Substitutions in a nanobody against a Tox-SHH domain-containing protein

The target is a bacterial Tox-SHH domain-containing protein.

Target sequence: MRKGEINYVHFNKTHKDSLPKPKGDGPNGGRLQSHHGLQQEWVKNNFSQYGYDSKLAPTITVETGKGLPHTIITNAQTARRNERVASGVGKWSTTLQEEMQFMVGDLTKAGFSRDTTSQVLEQQYKMLDKLGVKYERIDY

Starting nanobody, numbered sequentially along the chain: QVQLQESGGGLVQAGGSLRLSCAASGNISNILSRGWYRQAPGKEREFVAGILSRRINYADSVKGRFTISRDNAKNTVYLQMNSLKPEDTAVYYCAAFDAFDAKRYWGQGTQVTVSS

Predicted structure:
């Protein structure tokens, strides 16, 4: 984890326990928000059979704002979704393995260290194990 | 940036076949989708066929006649065009969408002319 990440990157065991609670201010003039590792609309369309509960899913607290990490991540997610729509292949047609790879790429693009990215992935693996979901670990 | 090079266009009689190729080079690590578009004189460029995350889609006008495929070892996408009609006459462009910068990149185009 880079030195600056400690002040606005928090690993939460659940969204219910996420930090910050109704907090706006980040260290770079943006807003701190709770971010799920797997995009919520994707989960709604692909994980309904597993008993997934977004309130119990792990999160990372990141900063939203122009040029800040959460905005970089969400813009990337949107660009990929929009291309799926334009290509007619289904808005939420990605696989779990693809979504986990995208998560790694998004965190990297947002400037997070390999250590932070690894910790996000490990929280996702623990959730997947609890849900009984099969997956392959991401090599990056 | 990704760079795309089409080949395989030409003149063919109606009912004939052609196979187009699109080789990709440069930075391909963030390419989300590959596909083919075409533009006939006086018309807008239109979607023909595409591959995204191993899913394939075709325009209604070519479904059943055209087949898109990919050779990952050669970073090459193909368009097999069968049962060609004069209406298929156009410049065919391959395209790649880079998810990192959210831009679609194009090849130079290859002419396909279908004579009656």
């Amino acid at each position: 984890m880079r030195k600056g990440e400690i002040n606005y990157v928090h690993f939460n065991k659940t969204h219910k326990d996420s930090l910050p609670k109704p907090k706006g201010d980040g260290p770079n003039g943006g807003r701190l928000q709770s971010h799920h590792g797997l995009q919520q609309e994707w989960v709604k369309n692909n994980f309904s059979q597993y008993g997934y509960d977004s309130k119990l899913a792990p999160t990372i607290t990141v900063e939203t704002g122009k040029g800040l990490p959460h905005t970089i991540i969400t813009n990337a997610q949107t660009a990929r979704r929009n291309e799926r729509v334009a290509s007619g292949v289904g808005k939420w047609s990605t696989t779990l393995q693809e979504e986990m790879q995208f998560m790694v790429g998004d965190l990297t693009k947002a400037g997070f260290s390999r250590d932070t990215t690894s910790q996000v992935l490990e929280q996702q693996y623990k959730m997947l194990d609890k849900l009984g979901v099969k997956y392959e670990r991401i090599d990056y | 940036q990704v760079q795309l090079q089409e080949s395989g266009g030409g003149l063919v009689q109606a009912g004939g076949s052609l196979r187009l190729s699109c080789a990709a080079s440069g930075n391909i690590s963030n390419i989300l989708s590959r596909g083919w578009y075409r533009q006939a004189p006086g018309k807008e460029r239109e979607f023909v066929a595409g591959i995204l995350s191993r899913r394939i889609n075709y325009a209604d006008s070519v479904k059943g006649r055209f087949t898109i495929s990919r050779d990952n070892a050669k970073n090459t996408v193909y368009l097999q065009m069968n049962s060609l009609k004069p209406e298929d006459t156009a410049v065919y462009y391959c395209a790649a969408f880079d998810a990192f910068d959210a831009k679609r990149y194009w090849g130079q185009g290859t002419q396909v002319t279908v004579s009656s």

All structures and outcomes here are inferred from computational predictions rather than measured.

1. What is the predicted binding verdict on the nanobody substitution F100V? Result: Unfavorable, with much weaker binding expected. In the starting design, F100 in the binder's CDR3 loop rests against target K109 and hydrogen bonds to it through its backbone. With valine, the nanobody cannot be placed reliably on the target. Valine keeps the backbone groups but is shorter and branches close to the main chain, so it may offer too little surface to the lysine or alter the loop's shape. The starting design remains the running best.

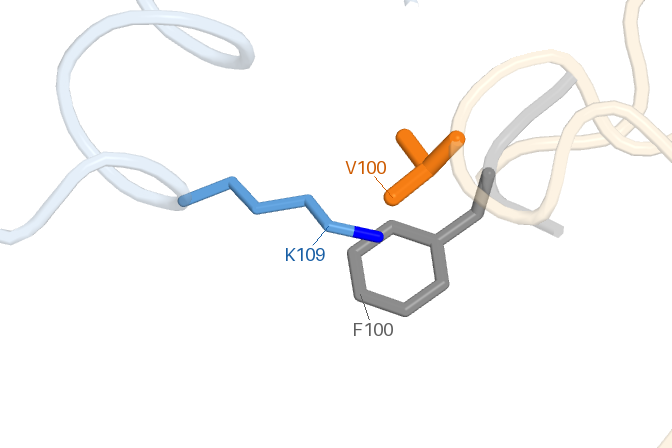
F100V beside target K109, with the old side chain in gray, the new one in orange and the target residue in blue. Here and below, any dashes link polar atoms that lie close in one sampled model; a bond that most other predictions lack is treated as absent in the text.

2. Is the F97R design predicted to be a poorer binder than the running best? Result: Yes, a far poorer one. Binder F97, in CDR3, lies against target E83. Arginine could in principle pair with that glutamate, but no convincing bound arrangement emerges. E83 already has polar partners in binder S33 and R104, so position 97 probably serves better as a flat, nonpolar surface than as another charge. F97 stays.

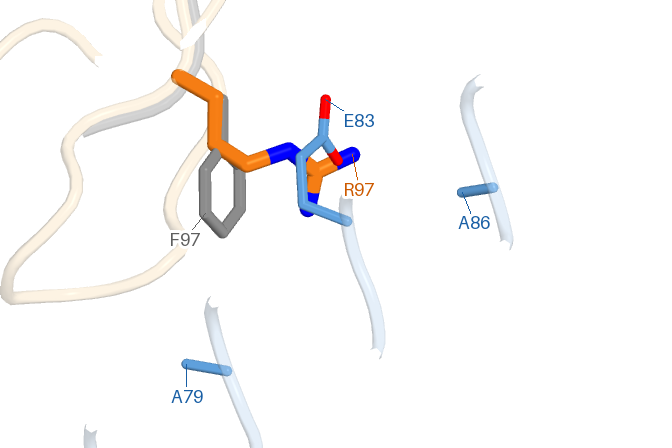
F97R, with the variant laid onto the earlier design's pose, near target A79, E83 and A86.

3. Does N57S compromise modelled recognition of the target? Result: Yes, recognition is predicted to suffer. Binder N57, in CDR2, hydrogen bonds to the backbone of target S87 and touches G88, where a helix gives way to a loop. The serine design has no dependable pose to inspect. Serine can also form hydrogen bonds, but its shorter side chain may fail to reach the target backbone. N57 is kept.

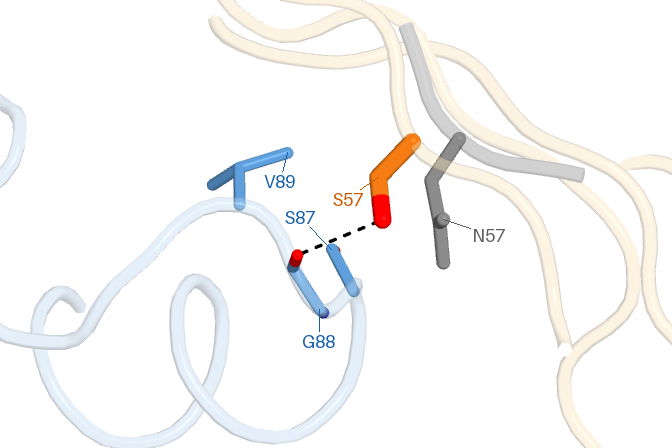
N57S with target S87, G88 and V89.

4. Is it true that the L32K design is expected to bind more poorly than the running best? Result: Yes, predicted binding is weaker. Binder L32, in CDR1, nestles against target R80, E83 and F102. With lysine there, the nanobody's placement becomes uncertain. Leucine suits the aromatic ring of F102 and the carbon stretches of the two charged residues, whereas lysine probably pays for burying a positive charge near R80, even with E83 close by. The substitution is dropped.

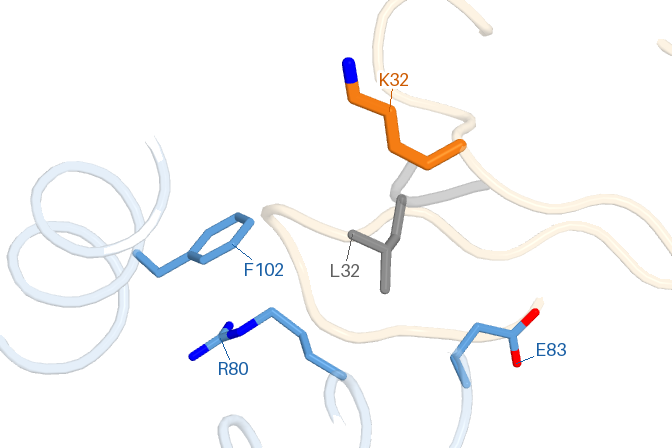
L32K with target R80, E83 and F102.

5. What does S53Y do to the predicted interaction with the target? Result: It tightens the modelled interaction. Binder S53, in CDR2, hydrogen bonds to target E98, and tyrosine replaces that bond with packing against the same residue. Contacts also shift in CDR3: the backbone of binder A99 gains a hydrogen bond to target R80, while binder F100 picks up target F102 and G105 but loses its backbone bond to K109. The benefit may come from the ring's broader surface, from these shifts, or from both. The S53Y design becomes the running best.

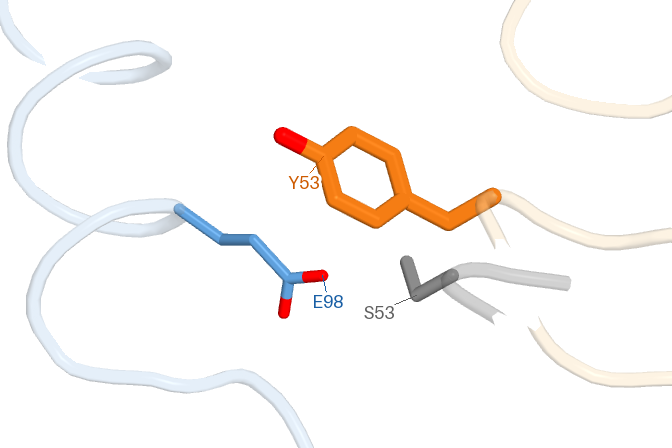
S53Y beside target E98.

6. Is A102E a gain or a loss for predicted binding? Result: Seemingly a gain. Binder A102, in CDR3, only grazes target A79. Glutamate extends along the target helix against N75, A76 and A79, hydrogen bonds to the A76 backbone and forms a salt bridge with K109. Its length and negative charge plausibly put an underused position to work. Elsewhere, binder framework residue F47 meets target S87, and binder N57 adds a bond to the G88 backbone and contact with V89. Three contacts lapse: binder R55 with target V89, binder A99 with target R80, and binder F100 with target F102. A102E is carried forward alongside S53Y.

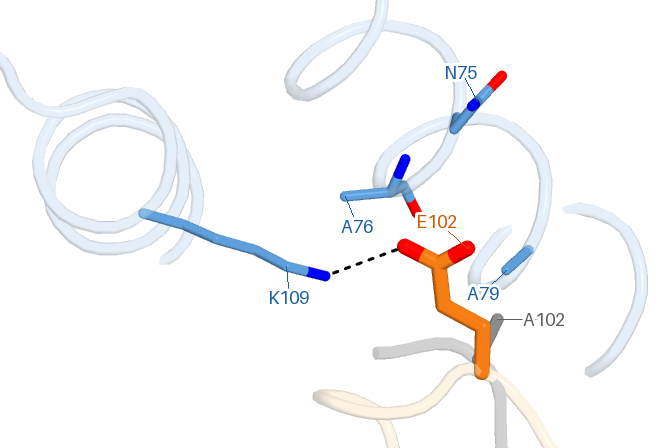
A102E with target N75, A76, A79 and K109.

7. What is the computed verdict on N57D? Result: Unfavorable, with a large drop in predicted binding. In the running best, binder N57 hydrogen bonds to the backbone of target S87 and G88 and leans on V89. The aspartate design yields no trustworthy model of the complex. Aspartate is nearly the same size as asparagine, but it is negatively charged and lacks the amide's hydrogen bond donor, which would make it a poor partner for backbone carbonyl oxygens. The running best is unchanged.

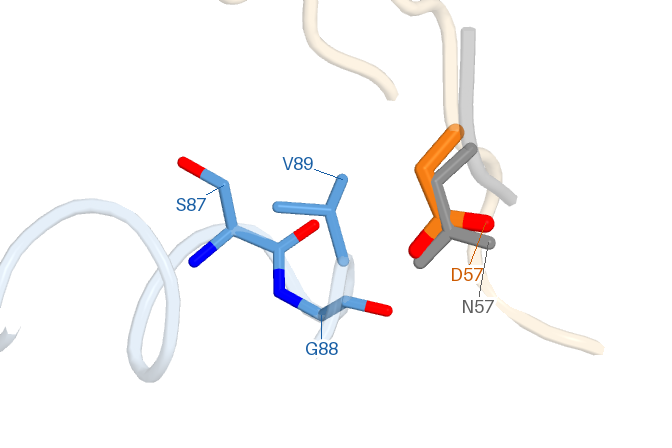
N57D with target S87, G88 and V89.

8. Is the L52Y design expected to be a poorer binder than the running best? Result: No, it is predicted to be a better one. Binder L52, in CDR2, sits against target E83 and R84. Tyrosine keeps both contacts, reaches V89 and adds a hydrogen bond to R84. Its neighbor, binder Y53, gives up the hydrogen bond it has by now formed with R84, along with its packing against R84 and T94. The exchange suggests that a large ring with a polar tip engages this patch well from position 52. L52Y joins S53Y + A102E in the running best.

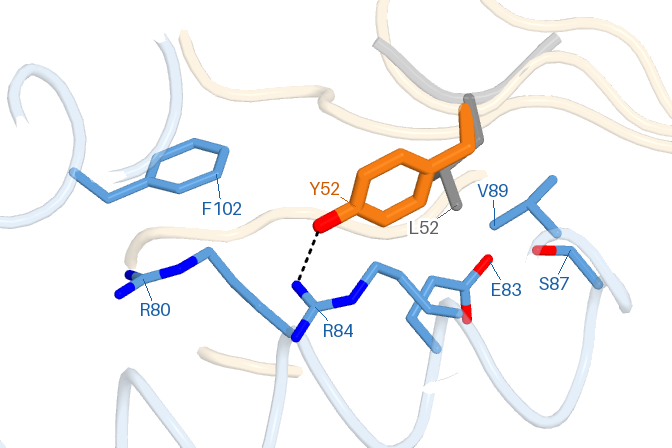
L52Y among target R80, E83, R84, S87, V89 and F102.

9. Does A99D compromise predicted recognition of the target? Result: No, modelled recognition is about the same. Binder A99, in CDR3, makes only glancing contact with target K109. Aspartate instead settles against target R80 and forms a salt bridge with it. The new contact does not by itself explain the flat outcome, though the cost of stripping water from two charged groups may offset their attraction. The substitution is not carried forward.

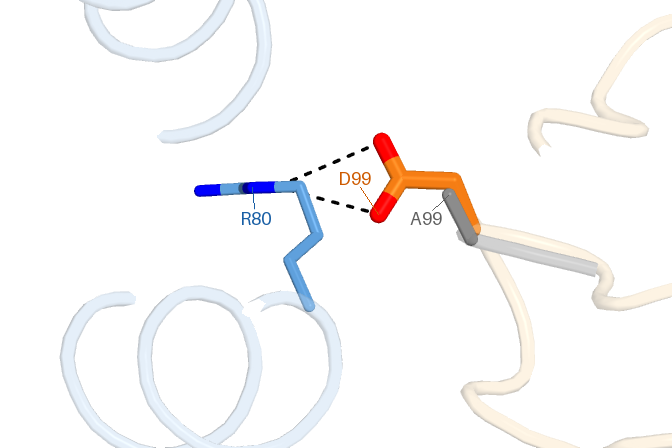
A99D beside target R80.

10. Is it true that the R55V design is predicted to bind more weakly than the running best? Result: Yes, weaker binding is expected. Binder R55, in CDR2, now hydrogen bonds to the backbone of target S93 and forms a salt bridge with E98. Valine makes neither interaction and simply touches V89. A small hydrophobic contact apparently cannot replace what arginine's reach and charge provide. R55 is retained.

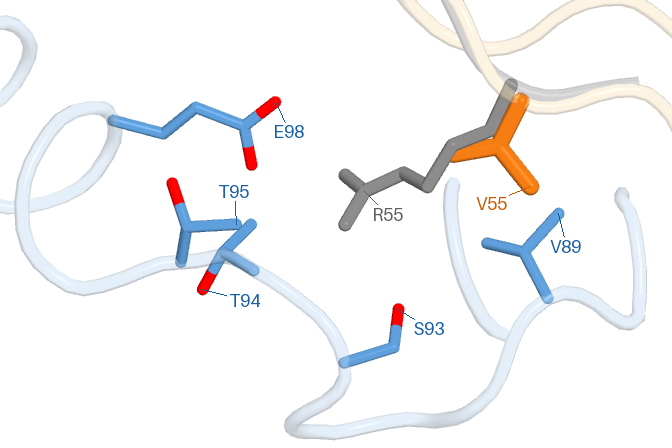
R55V with target V89, S93, T94, T95 and E98.

11. What does E102A do to the modelled interaction? Result: It is predicted to loosen the interaction greatly. Returning binder position 102 to alanine removes the salt bridge with target K109, the bond to the A76 backbone and the close fit along the helix, leaving just a light touch on A79. Binder R55 gains some packing against target S93, which does not rescue the design. This reversal agrees with design 6 and shows that the glutamate still matters with Y52 present. E102 stays.

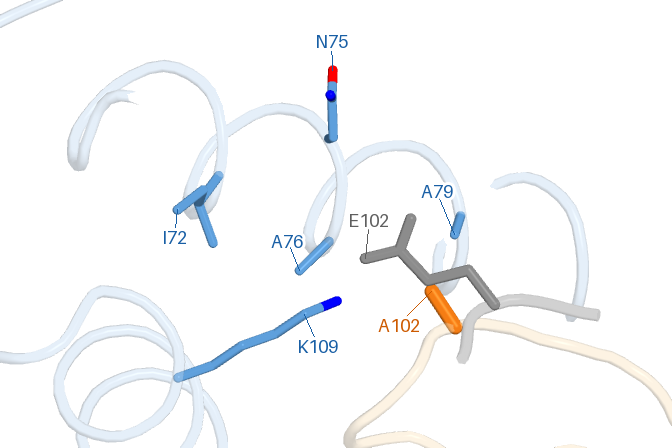
E102A with target I72, N75, A76, A79 and K109.

12. Would N57L count as a gain or a loss for computed binding? Result: Seemingly a loss. Binder N57 hydrogen bonds to the backbone of target S87 and G88, while leucine, with no polar side-chain atoms, only rests against V89. Serine, aspartate and leucine all fall short, which suggests that this position depends on both the length and the neutral, hydrogen-bonding amide of asparagine. The running best keeps N57.

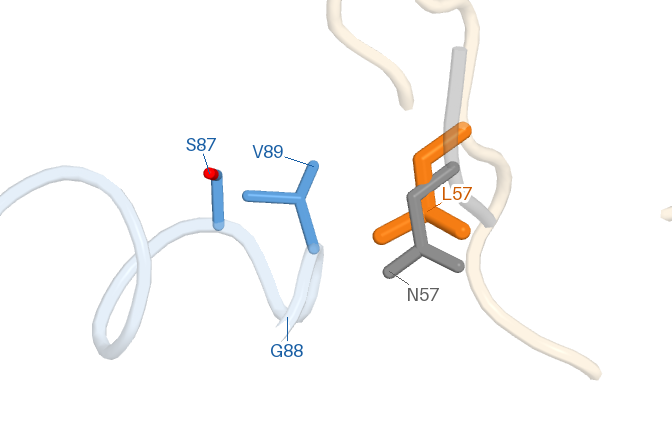
N57L with target S87, G88 and V89.

13. What is the predicted verdict on F97Y? Result: Unfavorable, with much weaker modelled binding. Binder F97 now fits against target A79, R80 and E83. Tyrosine holds on to A79 and E83 but loses R80, and binder E102 slips away from target N75. These changes look modest for so large a drop. The added hydroxyl may be crowded or buried without a partner, which, together with F97R, points to a snug site that disfavors longer, more polar side chains. F97 is kept.

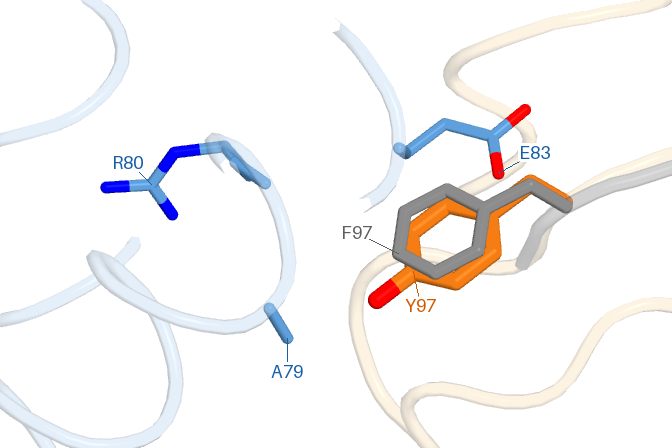
F97Y with target A79, R80 and E83.

14. Is the E102Q design modelled as a poorer binder than the running best? Result: Yes, it is predicted to be poorer. Binder E102 contacts target N75, A76, A79 and K109, but glutamine retains only the packing against A79. Both the salt bridge and the bond to the target backbone disappear. Because the two side chains are almost the same size, the charge pairing with K109 probably helps hold glutamate in place along the helix. The running best stands.

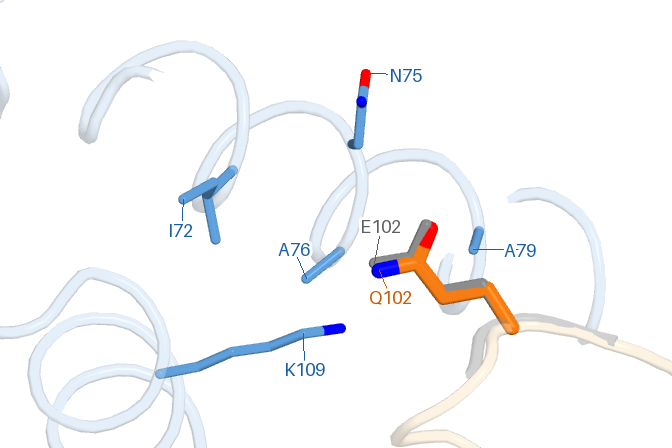
E102Q with target I72, N75, A76, A79 and K109.

15. Is Y52T expected to compromise recognition of the target? Result: Yes, predicted recognition is badly compromised. Binder Y52 spans target E83, R84 and V89 and hydrogen bonds to R84. With threonine, no well-defined complex is predicted. Threonine has a hydroxyl too, but probably lacks the bulk and reach this site calls for, a reading that also fits tyrosine's advantage over leucine. Y52 is retained.

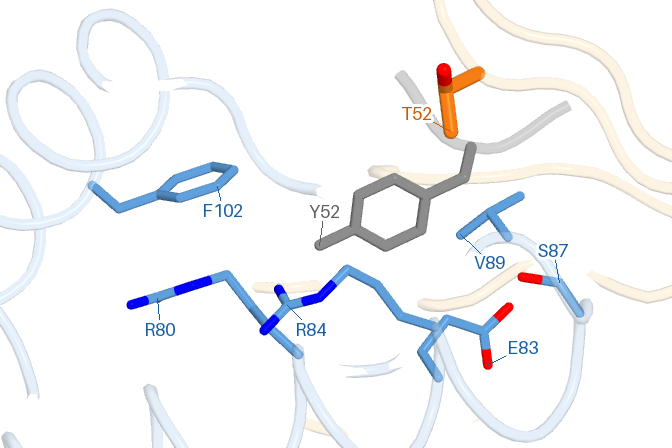
Y52T, with the variant laid onto the earlier design's pose, among target R80, E83, R84, S87, V89 and F102.

The best design overall is L52Y + S53Y + A102E. Its interface is modelled with confidence, and it is predicted to bind far better than the starting nanobody.

Final sequence: QVQLQESGGGLVQAGGSLRLSCAASGNISNILSRGWYRQAPGKEREFVAGIYYRRINYADSVKGRFTISRDNAKNTVYLQMNSLKPEDTAVYYCAAFDAFDEKRYWGQGTQVTVSS

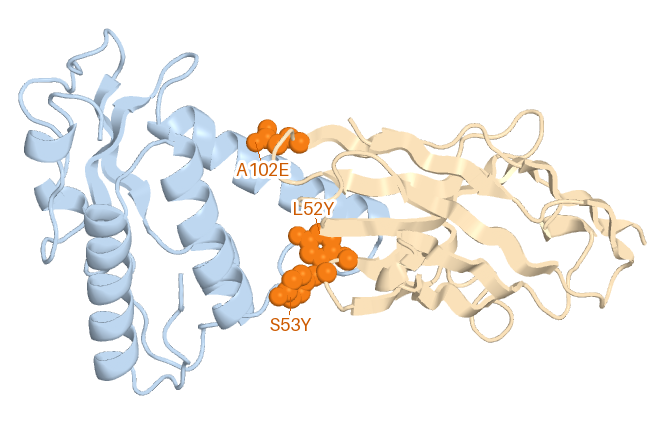
The whole final complex, with the target in pale blue, the binder in pale orange and the side chains that differ from the start as orange spheres.

The predictions favor a binder that covers the target's helical stretch from N75 to S87 and the loop after it, while pairing charges with target E98 and K109. In CDR3, that means glutamate at 102 to lie along the helix and reach K109, and phenylalanine at 97 and 100 for packing. In CDR2, they favor tyrosines at 52 and 53, asparagine at 57 to bond with the target backbone, and arginine at 55 to reach target S93 and E98. In CDR1, leucine at 32 suits the patch formed by target R80 and F102. Binder S33 and R104 engage target E83, and binder F47 touches S87, but alternatives at those positions are untested.

The predictions argue against shrinking binder positions 52, 55, 100 or 102, neutralizing the charge at 102, placing lysine at 32, adding a charge or even a hydroxyl at 97, and replacing the amide at 57. An extra salt bridge, as at position 99, does not necessarily improve predicted binding.